# Mutations at the interface of an antibody Fv with a DM13 domain-containing protein

A phenylalanine on one loop of the target, a DM13 domain-containing protein, lay where the heavy chain (HC) and light chain (LC) of an antibody Fv came together. All structures and mutational effects described here came from computation, and none was measured experimentally.

Target sequence: MRLIRSIGTLALGVVAACSNAEPPMAPNATPVAPDGSLPNGTGVTASFTRTGYNVTGTATLVIDKGVAQLDFSPDFTIASTPGPFVYLNTDANPNRGQPLRVAALRARTGAQRYTFQVPAGVRYTHVIIWCDPFNVGMAQAVIPPTS

Starting Fv: VH: EVQLVESGGGLIQPGGSLRLSCVVSGFTDSPYYMSWIRQAPGKGLEWVSVIFHNGITSYADSVKGRFTISRDSSQNTLYLQMNSLRAEDTAVYYCARDQEDPYAWGQGTLVTVSS VL: DIQMTQSPSPLSASVGDRVTITCQASQDIGSYLNWYQQKPGKAPKLLIHDASTLEAGVPSRFSGSGSGTDFTFTISSLQPEDIATYYCQQLESSSLTFGGGTKVEIK

Predicted starting complex, target first:
Amino acid sequence: MRLIRSIGTLALGVVAACSNAEPPMAPNATPVAPDGSLPNGTGVTASFTRTGYNVTGTATLVIDKGVAQLDFSPDFTIASTPGPFVYLNTDANPNRGQPLRVAALRARTGAQRYTFQVPAGVRYTHVIIWCDPFNVGMAQAVIPPTS
Amino acid sequence: EVQLVESGGGLIQPGGSLRLSCVVSGFTDSPYYMSWIRQAPGKGLEWVSVIFHNGITSYADSVKGRFTISRDSSQNTLYLQMNSLRAEDTAVYYCARDQEDPYAWGQGTLVTVSS
Amino acid sequence: DIQMTQSPSPLSASVGDRVTITCQASQDIGSYLNWYQQKPGKAPKLLIHDASTLEAGVPSRFSGSGSGTDFTFTISSLQPEDIATYYCQQLESSSLTFGGGTKVEIK
Repeated sequence: MRLIRSIGTLALGVVAACSNAEPPMAPNATPVAPDGSLPNGTGVTASFTRTGYNVTGTATLVIDKGVAQLDFSPDFTIASTPGPFVYLNTDANPNRGQPLRVAALRARTGAQRYTFQVPAGVRYTHVIIWCDPFNVGMAQAVIPPTS
Repeated sequence: EVQLVESGGGLIQPGGSLRLSCVVSGFTDSPYYMSWIRQAPGKGLEWVSVIFHNGITSYADSVKGRFTISRDSSQNTLYLQMNSLRAEDTAVYYCARDQEDPYAWGQGTLVTVSS
Repeated sequence: DIQMTQSPSPLSASVGDRVTITCQASQDIGSYLNWYQQKPGKAPKLLIHDASTLEAGVPSRFSGSGSGTDFTFTISSLQPEDIATYYCQQLESSSLTFGGGTKVEIK
């Protein structure tokens, strides 16, 4: 995972990188579990809500045997920012909790799918879209507790 | 539907200061980011600075330490404070809003720095 | 800073020609690239965002493609009103840099 660092010294014009510790990158975008199978199940669906930018659509997350499949709905849209990036996390802010960097956002509109491995023992509660270069929140989908 | 109008340009001597303003109208109060971009006469576009709704800023290396981007609390007016001006800062200065269909630019304000 | 290199500059073509402009980034920018048109004496206008997505109201003769470091902007059949300078801009890093521009002229 690559860090957006936060620098505590404020001079006007200094862009603070977002994280003191680099969140782990999701290893291998290969879409298979350790036994070679794809994630199985219906998944848990949540609506995107803005944390900074207009958004429509839903995220559906399936985690099975250490592999995640994350789908955005066909009506997904999000306002433009530089460098939007997708995270899973246990908190709304990827500078806190147990963030997992998934991938750069593939498109600002339409259905899209992300497949990646997830670490054991983490119960993700948020799908986050984040403006990485500037550490600015864009949108999130909050995963219901029984997912 | 978004309208951006820059003002505050003019003639100034090297080492002087100017403050540019950009008034934004015709938009919702949704969060957005705004930029200053400049174009020296007969030259290409050069990004200068950006500010986000949460106050995060960034600057081109050529202006760091001399220019300050800011917004008023309503986020309807963008400012560029330009200090220690140099001849190479001579340009038309545009303000631009992030894409909120469509991406909008102002018509620009000319800053001339000459002795 | 990410350096953006455009070519050719300048470019002369006839009405009806296919025009191709390239933009190369000094490092991988994914698809976070915009294309702008600037006519003489006017503010720039966004034509394409995210490398390939046309803005509303932009004629379909304009298109964009590419990802990573190599990007292409195409006018499928050049019209007289397309005389302008075209710029790419990367939106991957914190320094939002532009390419040097390509002036398109009619022969």

Numbering is sequential along each chain and follows no antibody scheme. Binder residues are marked HC or LC, and unmarked residues belong to the target. Each design was made from and compared with the working design, the best so far, which was initially the starting Fv.

## HC CDR2 and the surface around Phe134

The first design carried HC Phe52→Val. The original ring lay against target Pro82, Cys131, Phe134 and Val136. Applied to this binder, the mutation was predicted to be severely detrimental to binding. No reliable bound arrangement emerged, possibly because valine was too short to span this nonpolar patch.

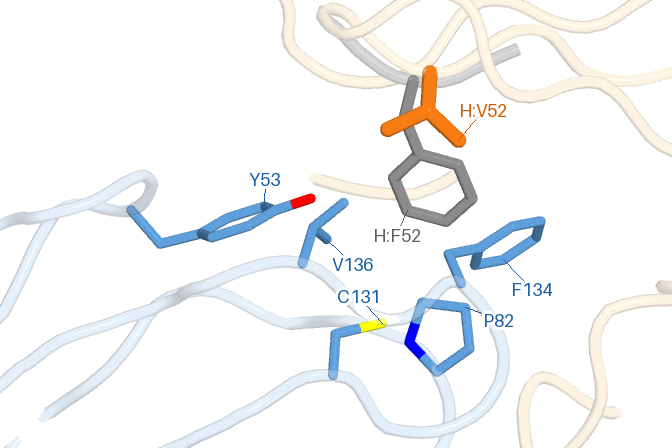
HC Phe52→Val, with the old side chain in gray, the new one in orange, and target Tyr53, Pro82, Cys131, Phe134 and Val136 in blue. These views use one predicted model apiece and draw its polar contacts as dashes; the description keeps to bonds found in a majority of the models.

HC Phe52→Tyr/LC Leu96→Tyr altered the same ring along with a leucine that touched Pro82 and Phe134. The modelled effect was a much looser hold on the target. The Fv could not be placed with confidence. Added bulk and hydroxyl groups may have suited this hydrophobic junction poorly, although neither mutation was tested alone.

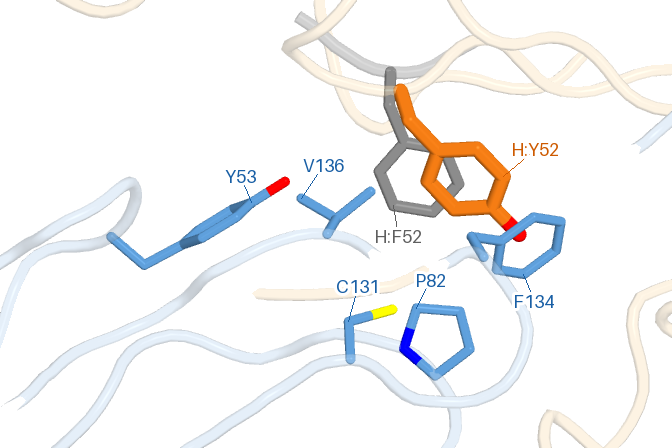
HC Phe52→Tyr, superimposed on the earlier pose, with target Tyr53, Pro82, Cys131, Phe134 and Val136.

## HC CDR3 and the CDR1 loops

HC Asp98→His replaced a residue that had no persistent contact with the target. The predicted outcome was a gain in binding, and this became the working design. The histidine made no lasting contact either, but the Fv shifted and HC Glu100 came to rest against Ala79. The benefit may have been indirect, perhaps through removal of a charge or a change in loop shape.

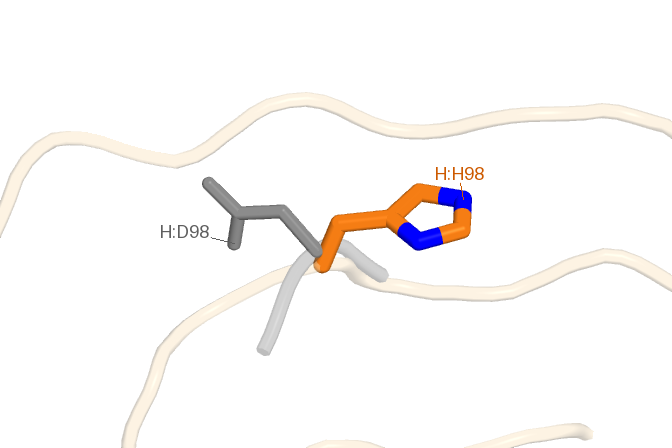
HC Asp98→His, with the old binder superimposed on the new pose and no target residue near enough to draw.

In HC Ser30→Gly/LC Tyr32→Phe, the serine had hydrogen-bonded to target Asn54, while the tyrosine had touched Pro84 and bonded to the Leu105 backbone. The pair was predicted to be beneficial for binding and was carried forward. Both hydrogen bonds disappeared, and LC Phe32 lay against Pro84 and Leu105. As the Fv moved, HC Asn54 bonded to the Phe134 backbone and touched Val136, and HC Ile56 met Phe134. HC Pro31 left Arg50 and Gly52, and HC Tyr33 left Thr81. Closer engagement of Phe134 plausibly outweighed these losses, but neither mutation could be credited separately.

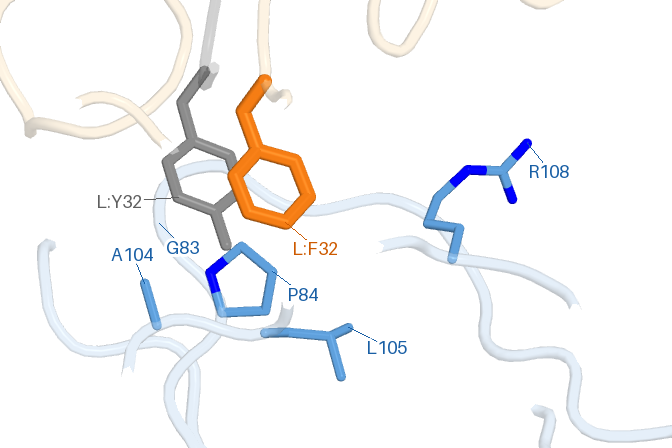
LC Tyr32→Phe with target Gly83, Pro84, Ala104, Leu105 and Arg108.

## LC CDR3 and the surrounding contacts

LC His49→Trp/LC Ser94→Ala changed a framework histidine that hydrogen-bonded to Arg108 and a serine that rested on Phe134. The computed hold on the target was looser. In a shifted pose, the tryptophan touched Ser80 and Arg108 without the hydrogen bond, while the alanine still met Phe134. The missing bond was one possible cause, though the two mutations were not separated.

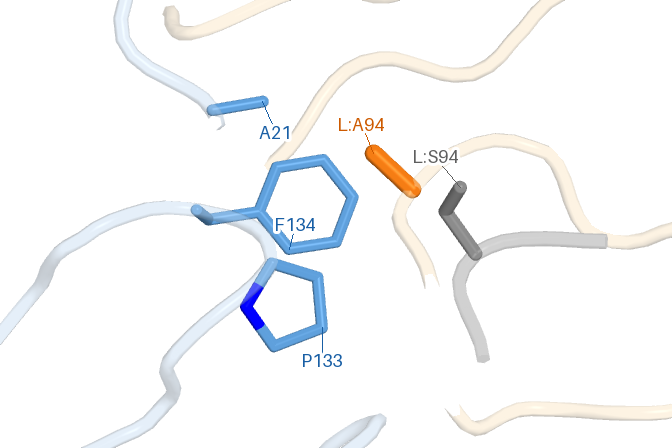
LC Ser94→Ala with target Ala21, Pro133 and Phe134.

LC Ser94→Val changed only the serine beside Phe134. The predicted outcome was a large loss of binding. No dependable model of the complex was obtained, suggesting that a branched side chain may have lacked room next to the target ring.

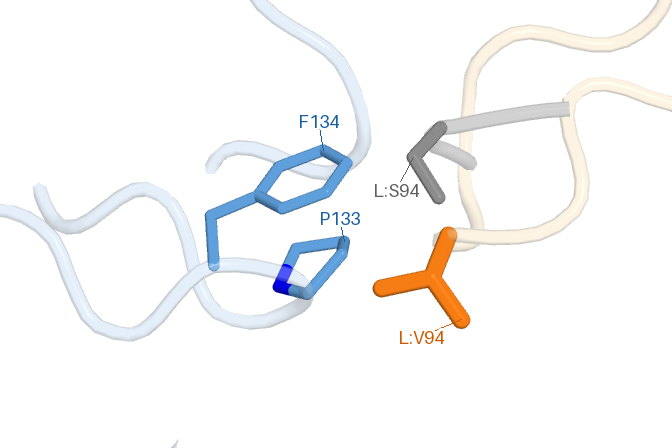
LC Ser94→Val with target Pro133 and Phe134.

LC Leu91→Arg replaced a residue whose backbone hydrogen-bonded to that of Gly83. In this binder, it was predicted to be detrimental to binding. The backbone bond survived, the arginine added a hydrogen bond to Ser80, and LC Phe32 reached Gly83. These contacts did not explain the decline, although a positive charge near Arg108 may have been costly.

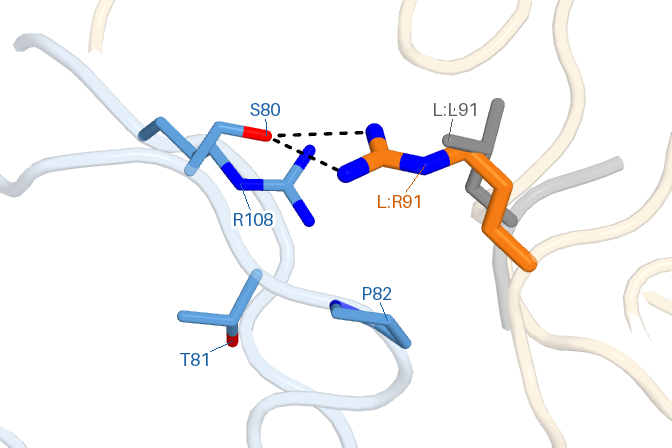
LC Leu91→Arg with target Ser80, Thr81, Pro82 and Arg108.

HC His53→Asn/LC Ser94→Thr exchanged a histidine that grazed target Tyr53 and, again, the serine against Phe134. The expected effect was a far looser hold. The complex could not be modelled reliably. Threonine branches as valine does, so similar crowding was plausible, but the HC mutation could also have contributed.

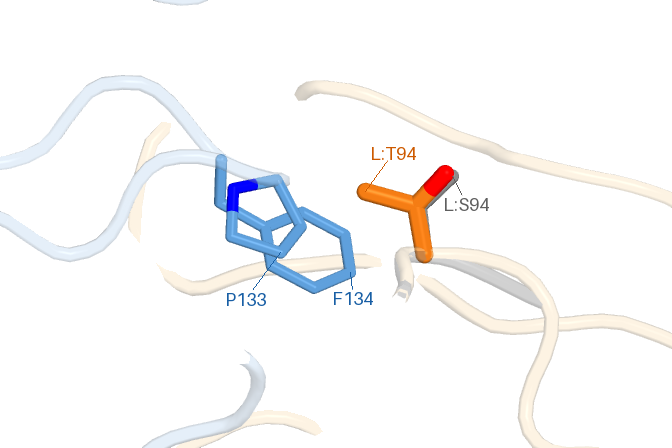
LC Ser94→Thr, superimposed on the earlier pose, with target Pro133 and Phe134.

LC Glu92→Trp replaced a glutamate in only marginal contact with Gly83 and Pro133. The computed outcome was a loss of binding. The tryptophan spread over Gly83, Pro84, Phe85 and Ala104 and formed a backbone bond to Gly83, while LC Phe32 met Arg108. However, the hydrogen bonds from LC Leu91 to Gly83 and from LC His49 to Arg108 were lost. The rigid indole may have gained its contacts at the expense of its neighbors.

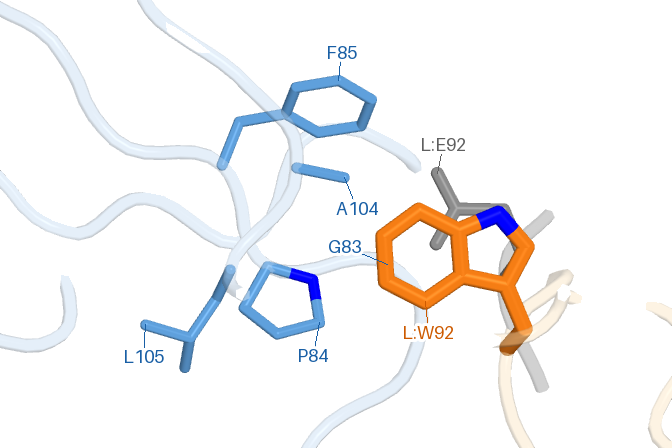
LC Glu92→Trp with target Gly83, Pro84, Phe85, Ala104 and Leu105.

HC Val50→Thr put a hydroxyl in place of a methyl group on a side chain touching Phe134. It was predicted to be roughly neutral for binding and was not retained. Threonine kept the contact, probably because its shape resembles that of valine. Additional contacts of HC Ser58 with Phe134 and HC Glu100 with target Asn54 brought no clear advantage.

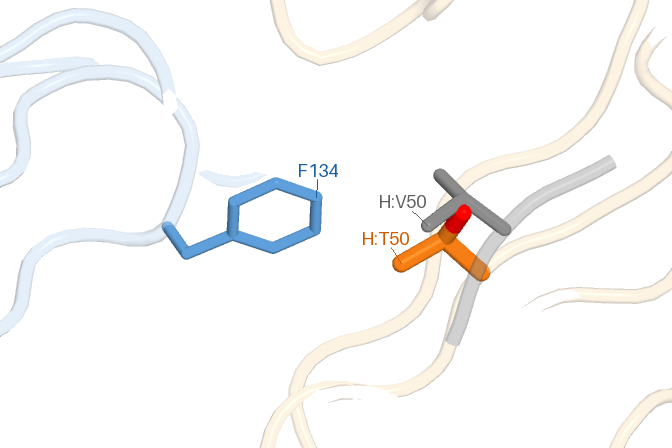
HC Val50→Thr with target Phe134.

In LC Ser31→Phe/LC Ser93→Leu, the first serine had hydrogen-bonded to the Arg106 backbone and the second had brushed Pro82 and Pro133. The modelled hold became looser. The phenylalanine lay along Leu105, Arg106, Ala107 and Arg108, the leucine scarcely reached Pro133, and LC Phe32 lost Leu105. The new packing may not have repaid the lost bond and contact, though either mutation could have been responsible.

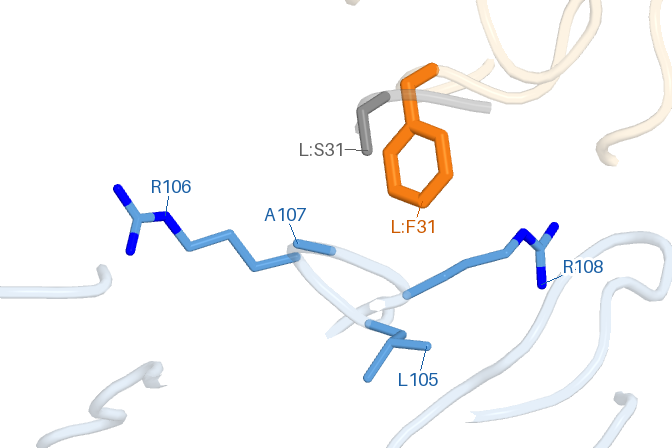
LC Ser31→Phe with target Leu105, Arg106, Ala107 and Arg108.

LC Glu92→Met replaced the glutamate that skimmed Gly83 and Pro133. The predicted outcome was a large gain in binding, and the mutation entered the working design. Methionine settled against Phe85 with no contacts lost elsewhere. Its slender, flexible chain probably reached this hydrophobic surface without the rearrangement seen with tryptophan.

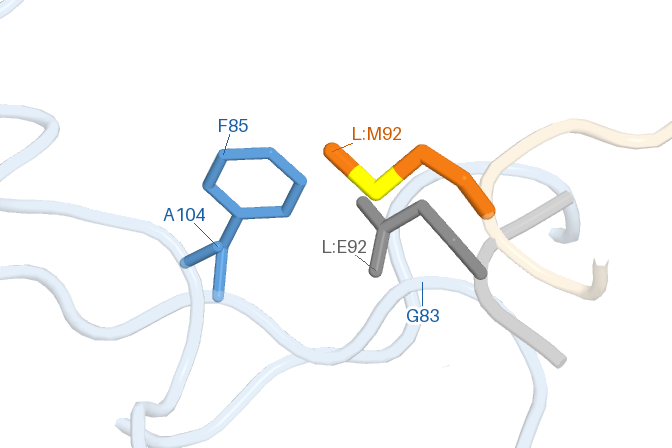
LC Glu92→Met with target Gly83, Phe85 and Ala104.

## Both chains around Pro82 and Phe134

HC Tyr59→Val/LC Leu91→Asn changed a tyrosine with no stable target contact and the leucine whose backbone bonded to Gly83. Together they were predicted to be strongly detrimental to binding. The valine made no lasting contact, the asparagine kept the backbone bond and touched Pro82, and HC Phe52 reached Tyr53. The contacts left the result unexplained. Burial of a polar amide or poorer support for HC CDR2 were both possible.

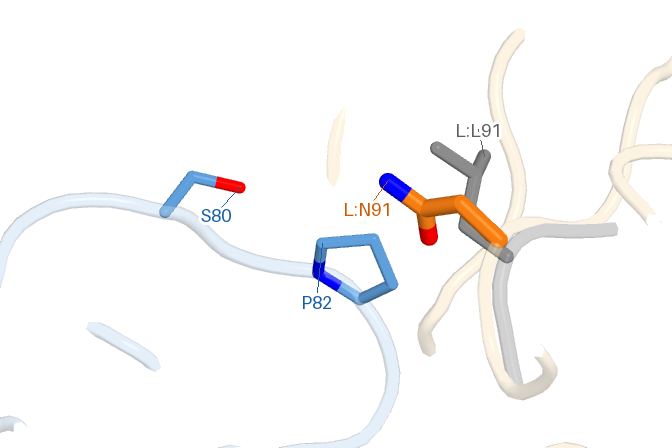
LC Leu91→Asn with target Ser80 and Pro82.

HC Ser58→Tyr enlarged a residue that did not consistently touch the target in the working design. The computed effect was a looser hold. The tyrosine bonded to the Pro133 backbone and lay against Pro133 and Phe134. The Fv shifted, with HC Glu100 bonding to target Asn54 and touching Ala79, and LC Ser31 forming a backbone-to-backbone bond with Arg106. LC Ser94 lost Phe134, however, so the added ring may have disturbed the existing fit there.

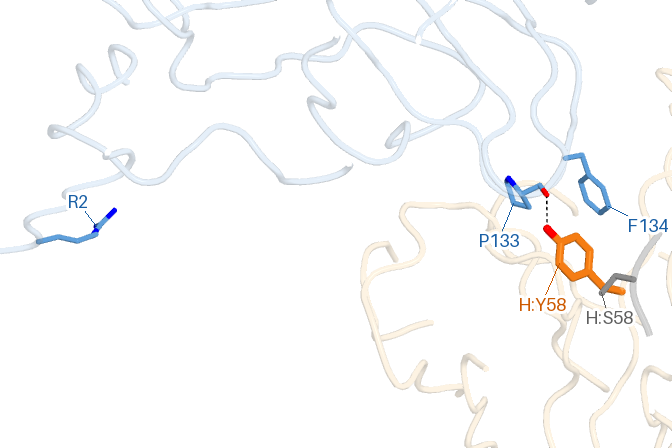
HC Ser58→Tyr with target Arg2, Pro133 and Phe134.

HC Tyr33→Pro/HC Tyr59→Lys removed one ring that rested on Pro82 and another that had no persistent target contact. The expected outcome was a large loss of binding. In a shifted pose, the proline touched Tyr53 and Thr81 instead of Pro82, and the lysine remained unengaged. HC Ile56 gained Val136 and HC Ser58 gained Phe134, but HC Pro31 left Tyr53 and HC Asn54 lost its bond to Phe134. Uncovering Pro82 may have mattered, as may losing HC Tyr59, since both designs lacking it fared badly.

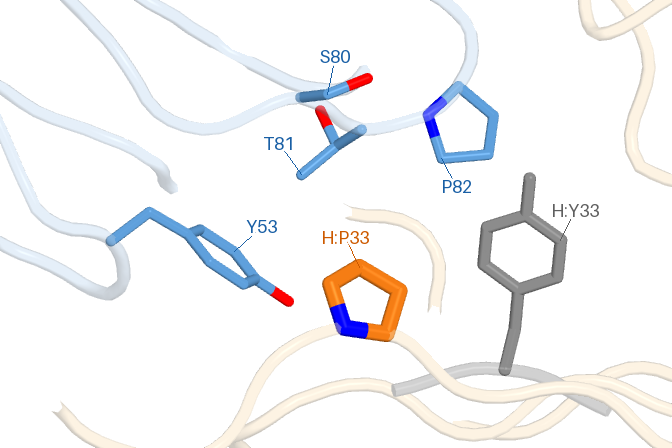
HC Tyr33→Pro with target Tyr53, Ser80, Thr81 and Pro82.

LC Ser94→Phe substituted an aromatic ring for the serine adjoining Phe134. Applied to the working design, it was predicted to be highly detrimental to binding. As with valine and threonine, no trustworthy placement was found, consistent with limited space at this position.

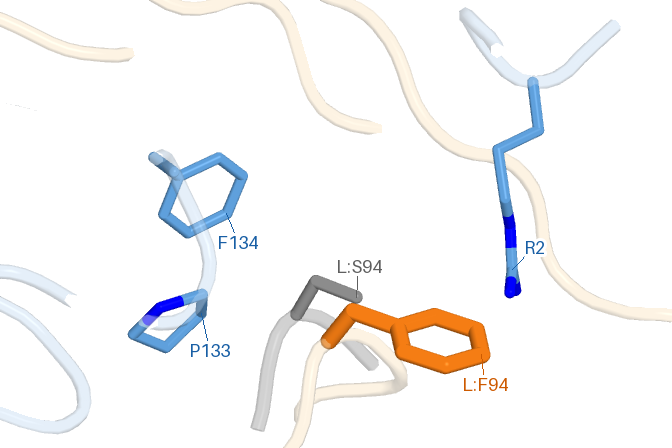
LC Ser94→Phe, superimposed on the earlier pose, with target Arg2, Pro133 and Phe134.

## The interface as a whole

The best design overall carried HC Ser30→Gly/HC Asp98→His/LC Tyr32→Phe/LC Glu92→Met. It was predicted to bind far better than the starting Fv, and its interface was modelled with confidence.

Final Fv: VH: EVQLVESGGGLIQPGGSLRLSCVVSGFTDGPYYMSWIRQAPGKGLEWVSVIFHNGITSYADSVKGRFTISRDSSQNTLYLQMNSLRAEDTAVYYCARHQEDPYAWGQGTLVTVSS VL: DIQMTQSPSPLSASVGDRVTITCQASQDIGSFLNWYQQKPGKAPKLLIHDASTLEAGVPSRFSGSGSGTDFTFTISSLQPEDIATYYCQQLMSSSLTFGGGTKVEIK

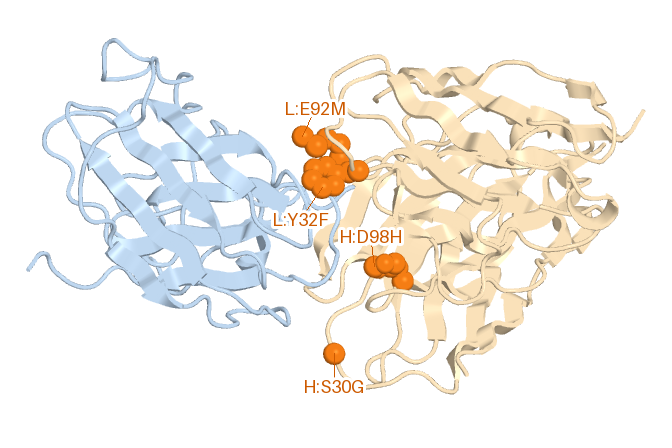
The final complex, with the target in pale blue, the binder in pale orange, and side chains that differ from the start as orange spheres.

The predictions favored a largely nonpolar enclosure around target Pro82 and Phe134. HC Phe52 bridged both, HC Tyr33 and LC Leu96 covered Pro82, and HC Val50, HC Ile56 and LC Ser94 flanked Phe134. The preferred side chains were a phenyl ring at HC 52, valine or the similarly shaped threonine at HC 50, and a small serine at LC 94.

Beside Phe85, the models preferred flexible, hydrophobic methionine at LC 92. They also favored histidine over aspartate at HC 98, which touched Ser80 in the final complex, and HC Gly30 and LC Phe32 as a pair. Polar anchors comprised hydrogen bonds from HC Asn54 and LC Leu91 to the target backbone, and a hydrogen bond from LC His49 and a salt bridge from LC Asp50 to Arg108.

The predictions disfavored shrinking HC Phe52, branching or bulk at LC 94, arginine at LC 91, and large rings at LC 92 or HC 58. Replacing HC Tyr33 or HC Tyr59 also appeared risky, though the evidence came only from paired mutations. Extra contacts from bulky side chains repeatedly failed to improve predicted binding when existing interactions were lost in exchange.